# Reading a Nanobody Interface, One Change at a Time

Let's begin with the surface our binder covers. The target is an FHA domain-containing protein from Bacteroidales; FHA domains are best known for recognizing phosphothreonine peptides. The binder is a nanobody, a single antibody domain, and it leans mostly on its third loop, CDR3. Everything here is computed, not measured: the structures are modelled, and each change in binding reflects how a structure prediction model rates that variant's interface.

Target sequence: MKLLKIGSSSSSNIVLNSEFVSSHHAEILLLDSGEIILEDKNSTNGTFVGGKKITPNKEVTLNSAAF

Starting nanobody sequence: DVQLVESGGGLVQPGGSLRLSCAYSGSTSRDFTIDWYRQAPGKERELVAGIRIRADGSADSTNYADSVKGRFTISRDSAKNTVYLQMNSLKPEDTAVYYCNARLSLGVISFQYWGQGTQVTVSS

Residues are numbered sequentially along each chain, so antibody numbering schemes don't apply.

The covered surface is largely oily. Strands supply Ile6, Ile14, Leu16, Leu38 and Leu62, with His25 among them. Loops add Phe20, Phe48 and Phe67, and a more polar edge runs through Asn17, Ser18, Glu19 and Asn45. On the starting nanobody, CDR3 residues Leu106, Ile109 and Phe111 cover the oily strands, while framework residues Val2 and Ser25 meet Glu19.

Each variant is built on the best design so far. As each change comes up, try guessing its fate before reading on.

## 1. Gln112Val

We start near the end of CDR3. Binder Gln112 lies against target Phe48, and the change swaps this long, polar side chain for a short, oily one.

The variant comes out behind in the prediction, so the starting design stays. The model gives no trustworthy placement for Val112. A likely reason is size: valine is shorter than glutamine and may cover less of Phe48.

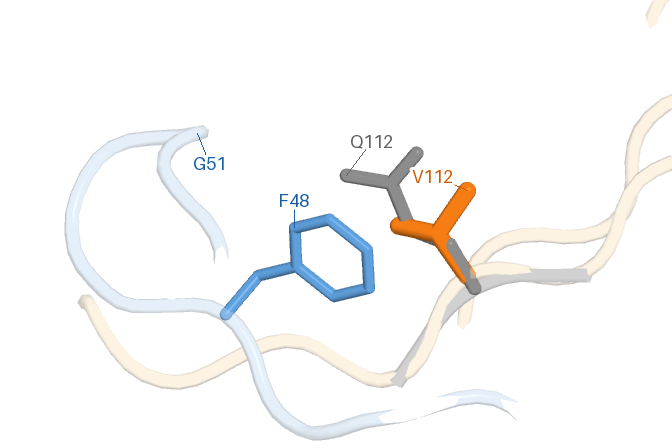
Gln112Val beside target Phe48 and Gly51, with the old side chain gray, the new one orange and the target's residues blue. Each close-up shows one of several predicted models, with close polar atoms joined by dashes; a bond that most other predictions lack is treated as absent in the text.

## 2. Val108Leu and Ser110Met

Two CDR3 changes arrive together. Val108 and Ser110 both hold the target through backbone-to-backbone hydrogen bonds, Val108 with Gly50 and Ser110 with Phe48. Both new side chains are larger and oily.

This variant also comes out behind in the prediction, and the starting design remains the best so far. Neither new residue has a placement we can rely on. The added bulk may disturb a stretch held by its backbone, but the pair can't tell us which change matters more.

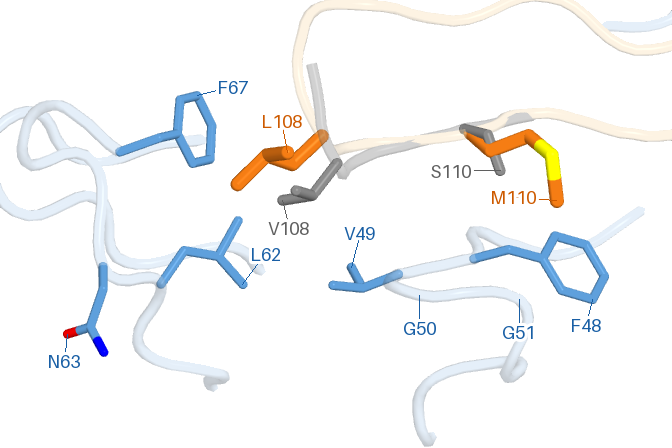
Val108Leu and Ser110Met, with target residues including Phe48, Gly50 and Phe67.

## 3. Ser110Ile and Tyr113Gln

Ser110 changes again, this time to isoleucine. Alongside it, Tyr113, which rests on target Phe20 and Asn45, becomes glutamine.

The prediction puts this variant ahead, and it becomes the best design so far. Ile110 keeps the backbone hydrogen bond with Phe48 and now lies against that residue too. Gln113 still touches Phe20 and Asn45. Nearby, Leu106 picks up Ile6, while Val108 gives up its hydrogen bond with Gly50. An oily side chain facing Phe48 plausibly helps, though the two changes are not separated.

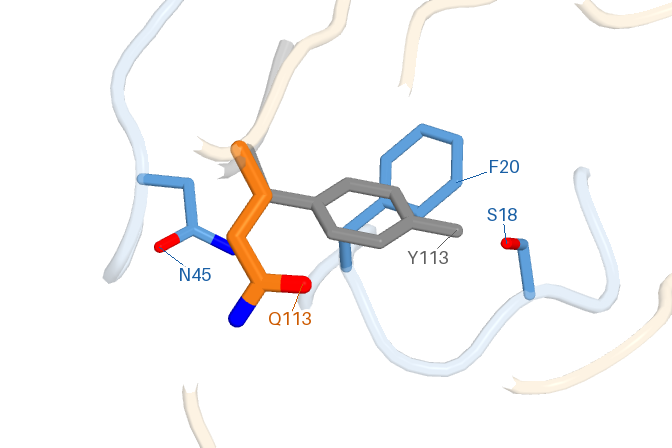
Tyr113Gln beside target Ser18, Phe20 and Asn45.

## 4. Ser27Pro and Phe111Trp

Now one change in CDR1 and one in CDR3. Ser27 only grazes target Asn17 and Ser18. Phe111 sits deep in the interface, against Ile6, Leu16 and His25. They become proline and tryptophan.

The variant comes out far behind in the prediction, and the best design so far is unchanged. Neither new residue is placed with confidence. Tryptophan is larger than phenylalanine and may be too big for this site, but proline changed at the same time and could share the blame.

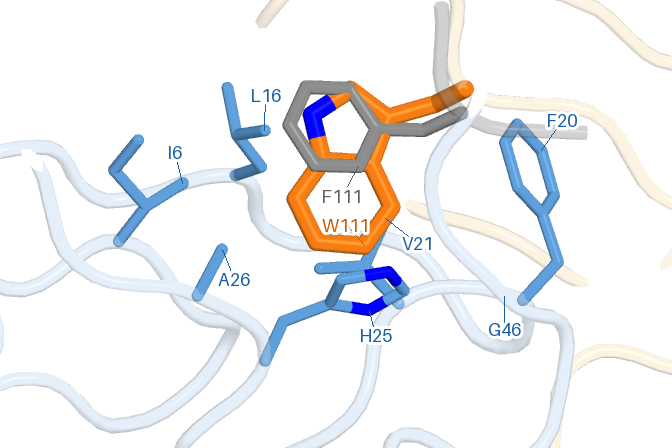
Phe111Trp laid onto the earlier design's pose, with target residues including Ile6, Leu16 and His25.

## 5. Gly107Phe and Val108Leu

Gly107 lightly meets target Ala66 and Phe67. Its neighbor Val108, in the current best design, has a backbone-to-backbone hydrogen bond with Ala66 and also lies against it. Here glycine becomes phenylalanine and valine becomes leucine.

In the prediction this one comes out behind, so we keep what we had. Phe107 finds no lasting contact with the target. Leu108 still touches Ala66, but without the hydrogen bond, while Phe111 gains Val21. Replacing glycine, which has no side chain, with a bulky ring may crowd the loop; the pair leaves that unproven.

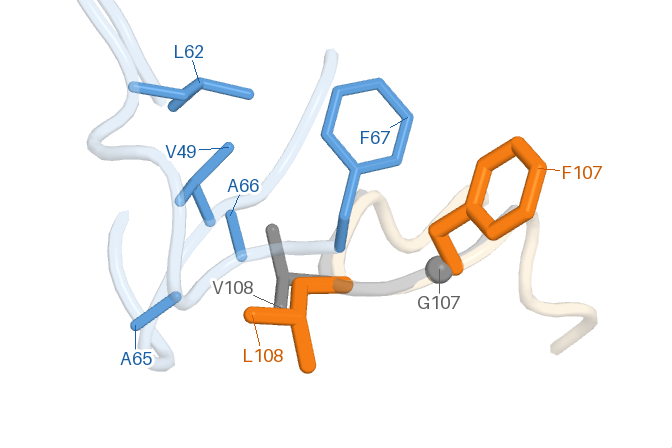
Gly107Phe and Val108Leu near target Val49, Leu62, Ala66 and Phe67.

## 6. Ile110Thr and Phe111His

Ile110 holds Phe48 through its backbone and its oily side chain. Phe111 covers Ile6, Leu16 and His25. The changes are to threonine and histidine, both more polar.

The variant comes out far behind in the prediction and is set aside. The model has no dependable position for either residue. A plausible reading is that polar side chains suit this oily surface poorly, though we can't divide the loss between the two.

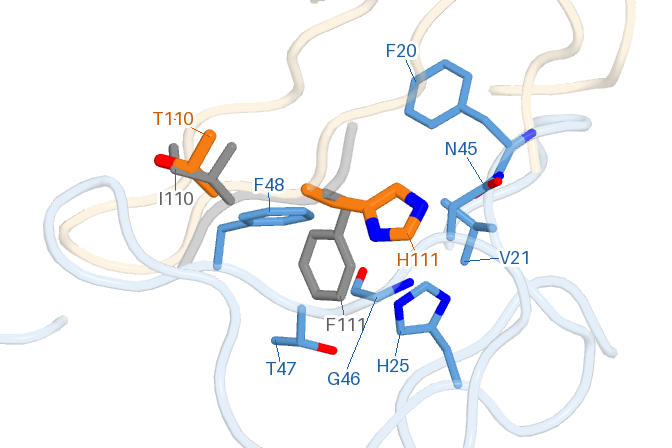
Phe111His and Ile110Thr laid onto the earlier design's pose, with target residues including Phe20, His25 and Phe48.

## 7. Arg103Ile and Leu106Phe

Arg103 makes only slight contact with target Phe20. Leu106 is much busier, touching Ile6, Ile14 and Phe67. They become isoleucine and phenylalanine.

Again the prediction places the variant far behind, and the best design so far carries on. Both new residues lack a credible placement. At position 106 the chemistry stays oily, so the larger ring may simply fit badly; whether Ile103 adds to the loss is unknown.

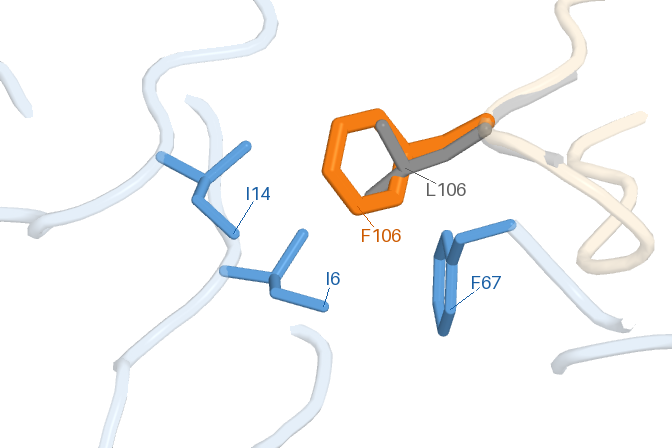
Leu106Phe beside target Ile6, Ile14 and Phe67.

## 8. Gly26Pro

A single change at the start of CDR1. Gly26 just brushes target Asn17, and proline takes its place.

This variant comes out ahead in the prediction and becomes the best design so far. Yet Pro26 has no lasting contact with the target, so contacts don't explain the gain. Proline is more rigid than glycine, and it may steady the loop.

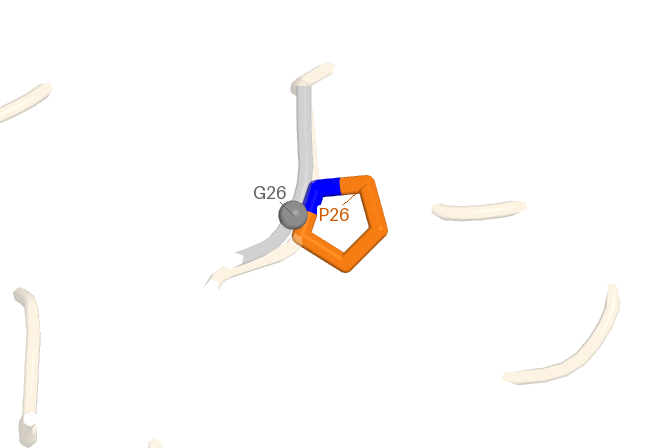
Gly26Pro in the binder, where no target residue is close enough to be drawn.

## 9. Gly107Leu and Gln113Asn

Gly107 returns, now lightly touching Ala66, and becomes leucine. Gln113, resting on Phe20 and Asn45, becomes asparagine, a shorter side chain of the same polar kind.

The variant comes out far behind in the prediction, and the proline design stays in place. The contacts make this surprising: Leu107 reaches Phe67, Asn113 keeps both its partners, and Ile109 adds Ile28. Nothing in that list accounts for the loss.

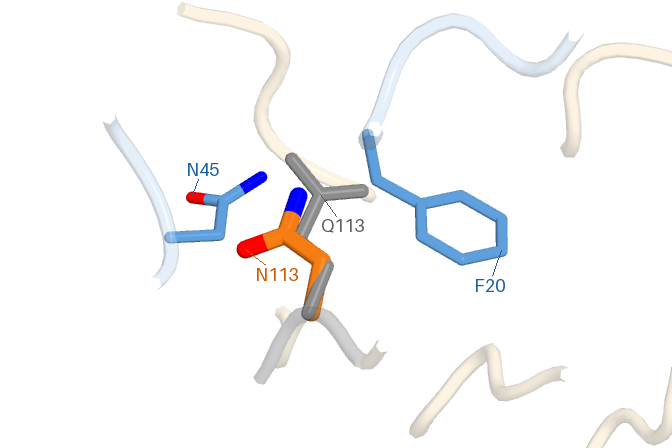
Gln113Asn beside target Phe20 and Asn45.

## 10. Thr28His

Back to CDR1 for one change. Thr28 has no steady contact with the target, and histidine replaces it.

The variant comes out level in the prediction, so the best design so far is kept. His28 now skims Asn17. So light a touch may be too little to shift the result.

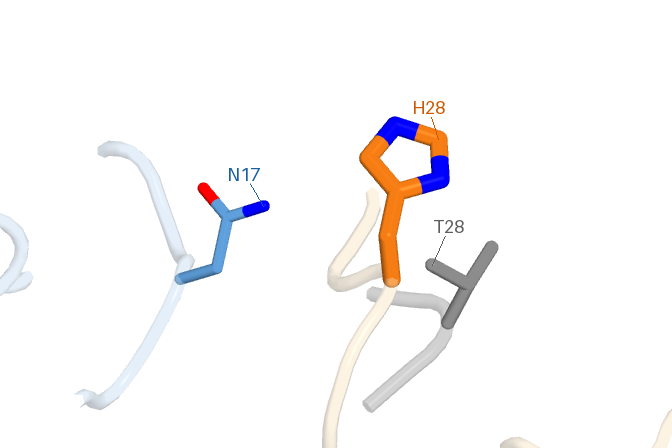
Thr28His beside target Asn17.

## 11. Ile110Met and Gln113Leu

Ile110 is bound to Phe48 by backbone and side chain; Gln113 rests on Phe20 and Asn45. The new residues are methionine and leucine.

The prediction has this variant behind, and it goes no further. Met110 keeps both kinds of contact with Phe48. Leu113 keeps Phe20 but loses Asn45, and Ser27 loses a side-chain hydrogen bond to the backbone of Asn17. Phe111 gains Phe20. Oily leucine is a poor match for polar Asn45, which may contribute, but methionine's share is unknown.

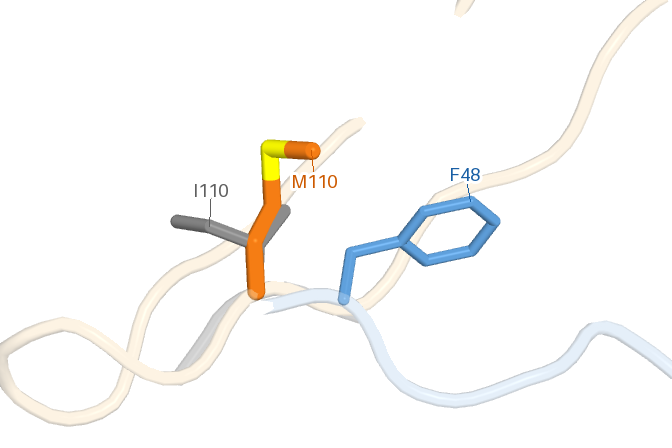
Ile110Met beside target Phe48.

## 12. Thr28His and Ala102Val

Thr28His is back, now with a partner. Ala102, early in CDR3, touches target Phe20 and becomes the larger, oilier valine.

Together they come out ahead in the prediction, giving us a new best design so far. Val102 still lies on Phe20, and His28 still only skims Asn17. Ser27 loses its hydrogen bond to the backbone of Asn17. Since Thr28His alone came out level, valine's extra oily surface is a likely contributor, though it was never tried by itself.

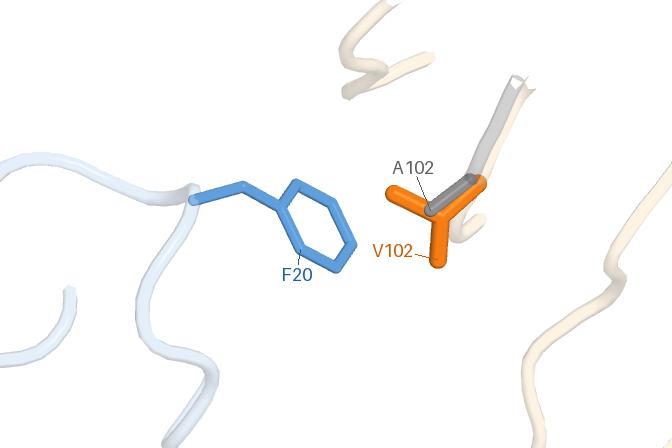
Ala102Val beside target Phe20.

## 13. Arg103Ser

Position 103 gets a change of its own. Arg103 makes slight contact with Phe20, and the small, uncharged serine replaces it.

The variant comes out level in the prediction, and the arginine design is retained. Ser103 touches Phe20 just as lightly. The arginine's charge and length seem to matter little here.

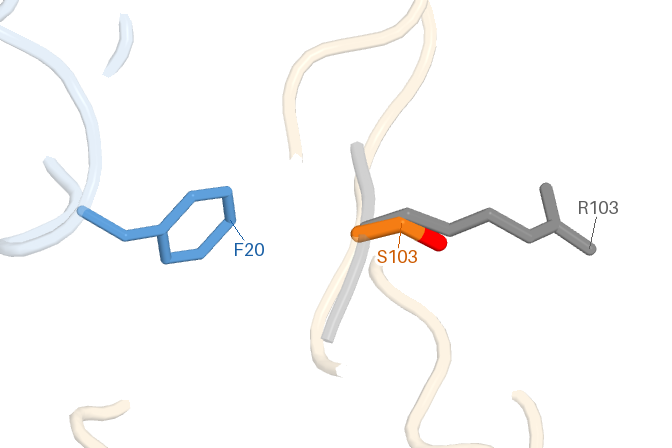
Arg103Ser beside target Phe20.

## 14. Val108Ile

Val108 has its backbone hydrogen bond with Ala66 and lies against the same residue. Isoleucine is slightly larger and equally oily.

In the prediction the two come out level, so valine stays. Ile108 shifts its contact to Val49, the hydrogen bond with Ala66 goes, and Leu106 loses Ile6. The new oily contact may offset those losses.

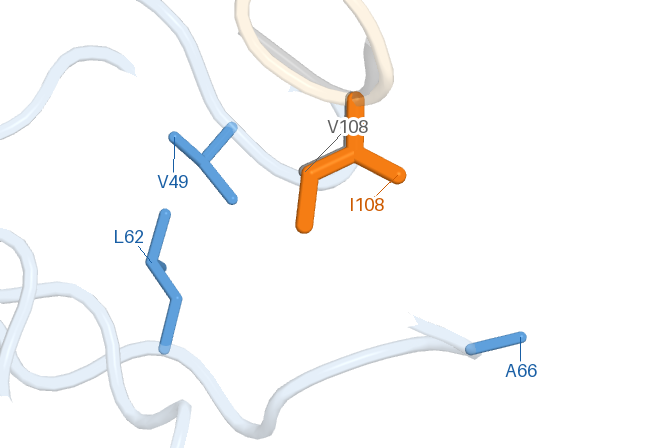
Val108Ile near target Val49, Leu62 and Ala66.

## 15. Ser27Leu

In CDR1, Ser27 grazes Asn17 and Ser18. Here it becomes leucine, much larger and oily.

The variant comes out level in the prediction, leaving the best design so far as it was. Leu27 now lies against Leu16, Asn17 and Ser18. More contact brings no predicted gain, perhaps because two of those three neighbors are polar.

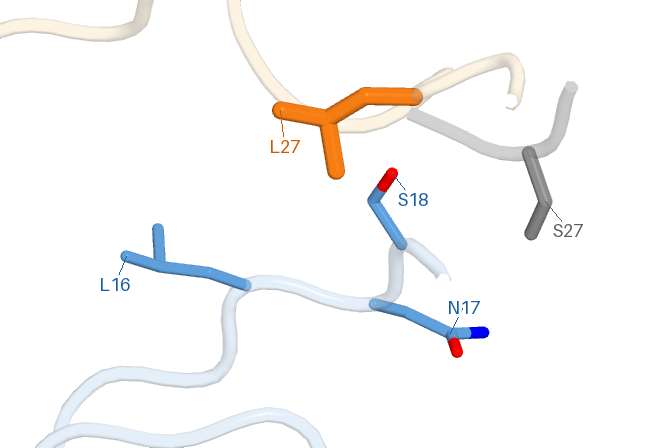
Ser27Leu beside target Leu16, Asn17 and Ser18, with the old binder laid onto the new pose.

## 16. Leu104Val and Phe111Tyr

Leu104 covers target Leu16 and Phe20. Phe111 covers Ile6, Leu16 and His25. Leucine becomes the smaller valine, and phenylalanine becomes tyrosine, which adds a hydroxyl group.

The variant comes out far behind in the prediction and is not carried forward. Neither residue is placed reliably. Tyrosine's polar group may sit badly against the oily strands, but shortening Leu104 could also be costly.

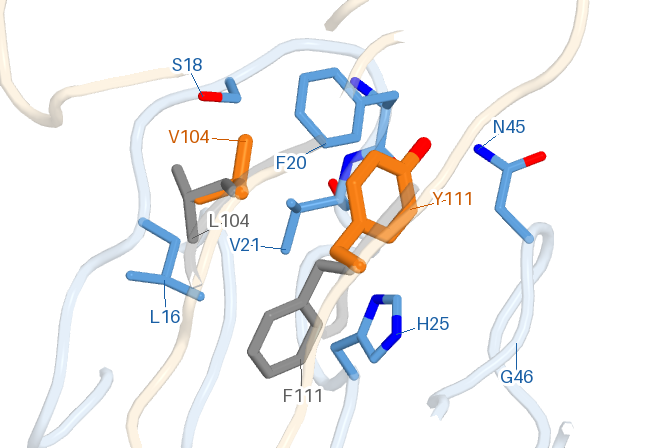
Phe111Tyr and Leu104Val laid onto the earlier design's pose, with target residues including Leu16, Phe20 and His25.

## 17. Ser27Ile

Ser27 changes once more, from its light touch on Asn17 and Ser18 to isoleucine.

This variant comes out ahead in the prediction and replaces the best design so far. Ile27 lies on Phe20. His28 now touches Asn17 firmly and forms a backbone-to-backbone hydrogen bond with it, while Arg30's side chain hydrogen-bonds to the backbone of Val15. Leucine was just as oily without a gain, so the shape of isoleucine, and the neighboring contacts that come with it, may matter more than oiliness alone.

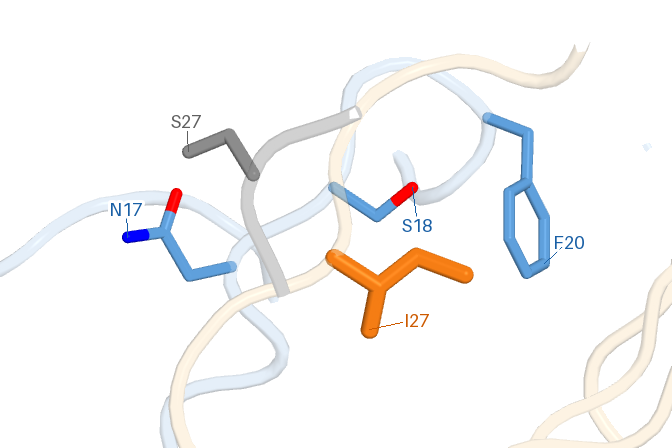
Ser27Ile beside target Asn17, Ser18 and Phe20.

## The design we end with

The last variant is the overall best. It carries Gly26Pro, Ser27Ile, Thr28His, Ala102Val, Ser110Ile and Tyr113Gln, and comes out far ahead of the starting design in the prediction. The model is confident in this interface, but whether the nanobody really binds is unknown.

Final nanobody sequence: DVQLVESGGGLVQPGGSLRLSCAYSPIHSRDFTIDWYRQAPGKERELVAGIRIRADGSADSTNYADSVKGRFTISRDSAKNTVYLQMNSLKPEDTAVYYCNVRLSLGVIIFQQWGQGTQVTVSS

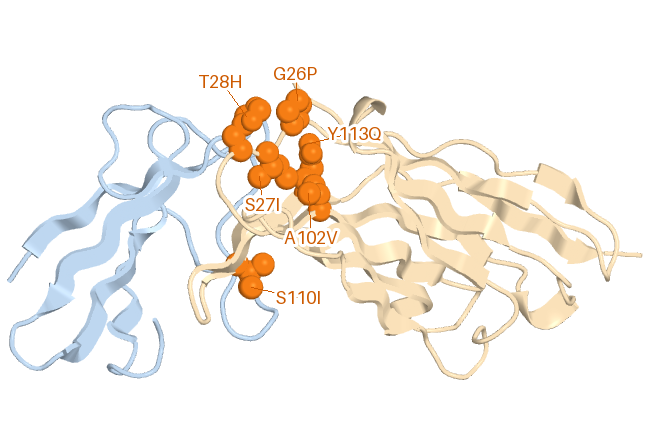
The whole final complex, target pale blue and binder pale orange, with side chains that differ from the start shown as orange spheres.

## What this target wants from a binder

The predictions favor an oily CDR3 core. Phe111 belongs against Ile6, Leu16 and His25: tryptophan, histidine and tyrosine all came out far behind, though always with a second change. Leu106 and Leu104 are best left as leucine, with the same caution about paired changes. Ile109 covers Leu38 and Leu62 and was never varied.

Around that core, fit matters. Position 108 accepts valine or isoleucine, while leucine appeared only in losing pairs. Keep glycine at 107, since both larger replacements sat in variants that fell behind. Position 110 favors isoleucine against Phe48; methionine and threonine did worse, again in company. Gln112 has the clearest case, because its change to valine was tested alone. Gln113 suits Phe20 and Asn45, though touching both is no guarantee, as asparagine's pair showed. Position 103 tolerates serine as well as arginine.

In CDR1, proline at 26 and isoleucine at 27 each earned a predicted gain alone. Histidine at 28 added nothing by itself, but makes firmer contact with Asn17 once Ile27 is present. Valine at 102 looks useful against Phe20, with its separate effect untested.

What to avoid, then, is polarity or extra bulk at the oily core, and bulk at Gly107. Treat contact counts with care as well: several variants kept or gained contacts and still came out no better in the prediction.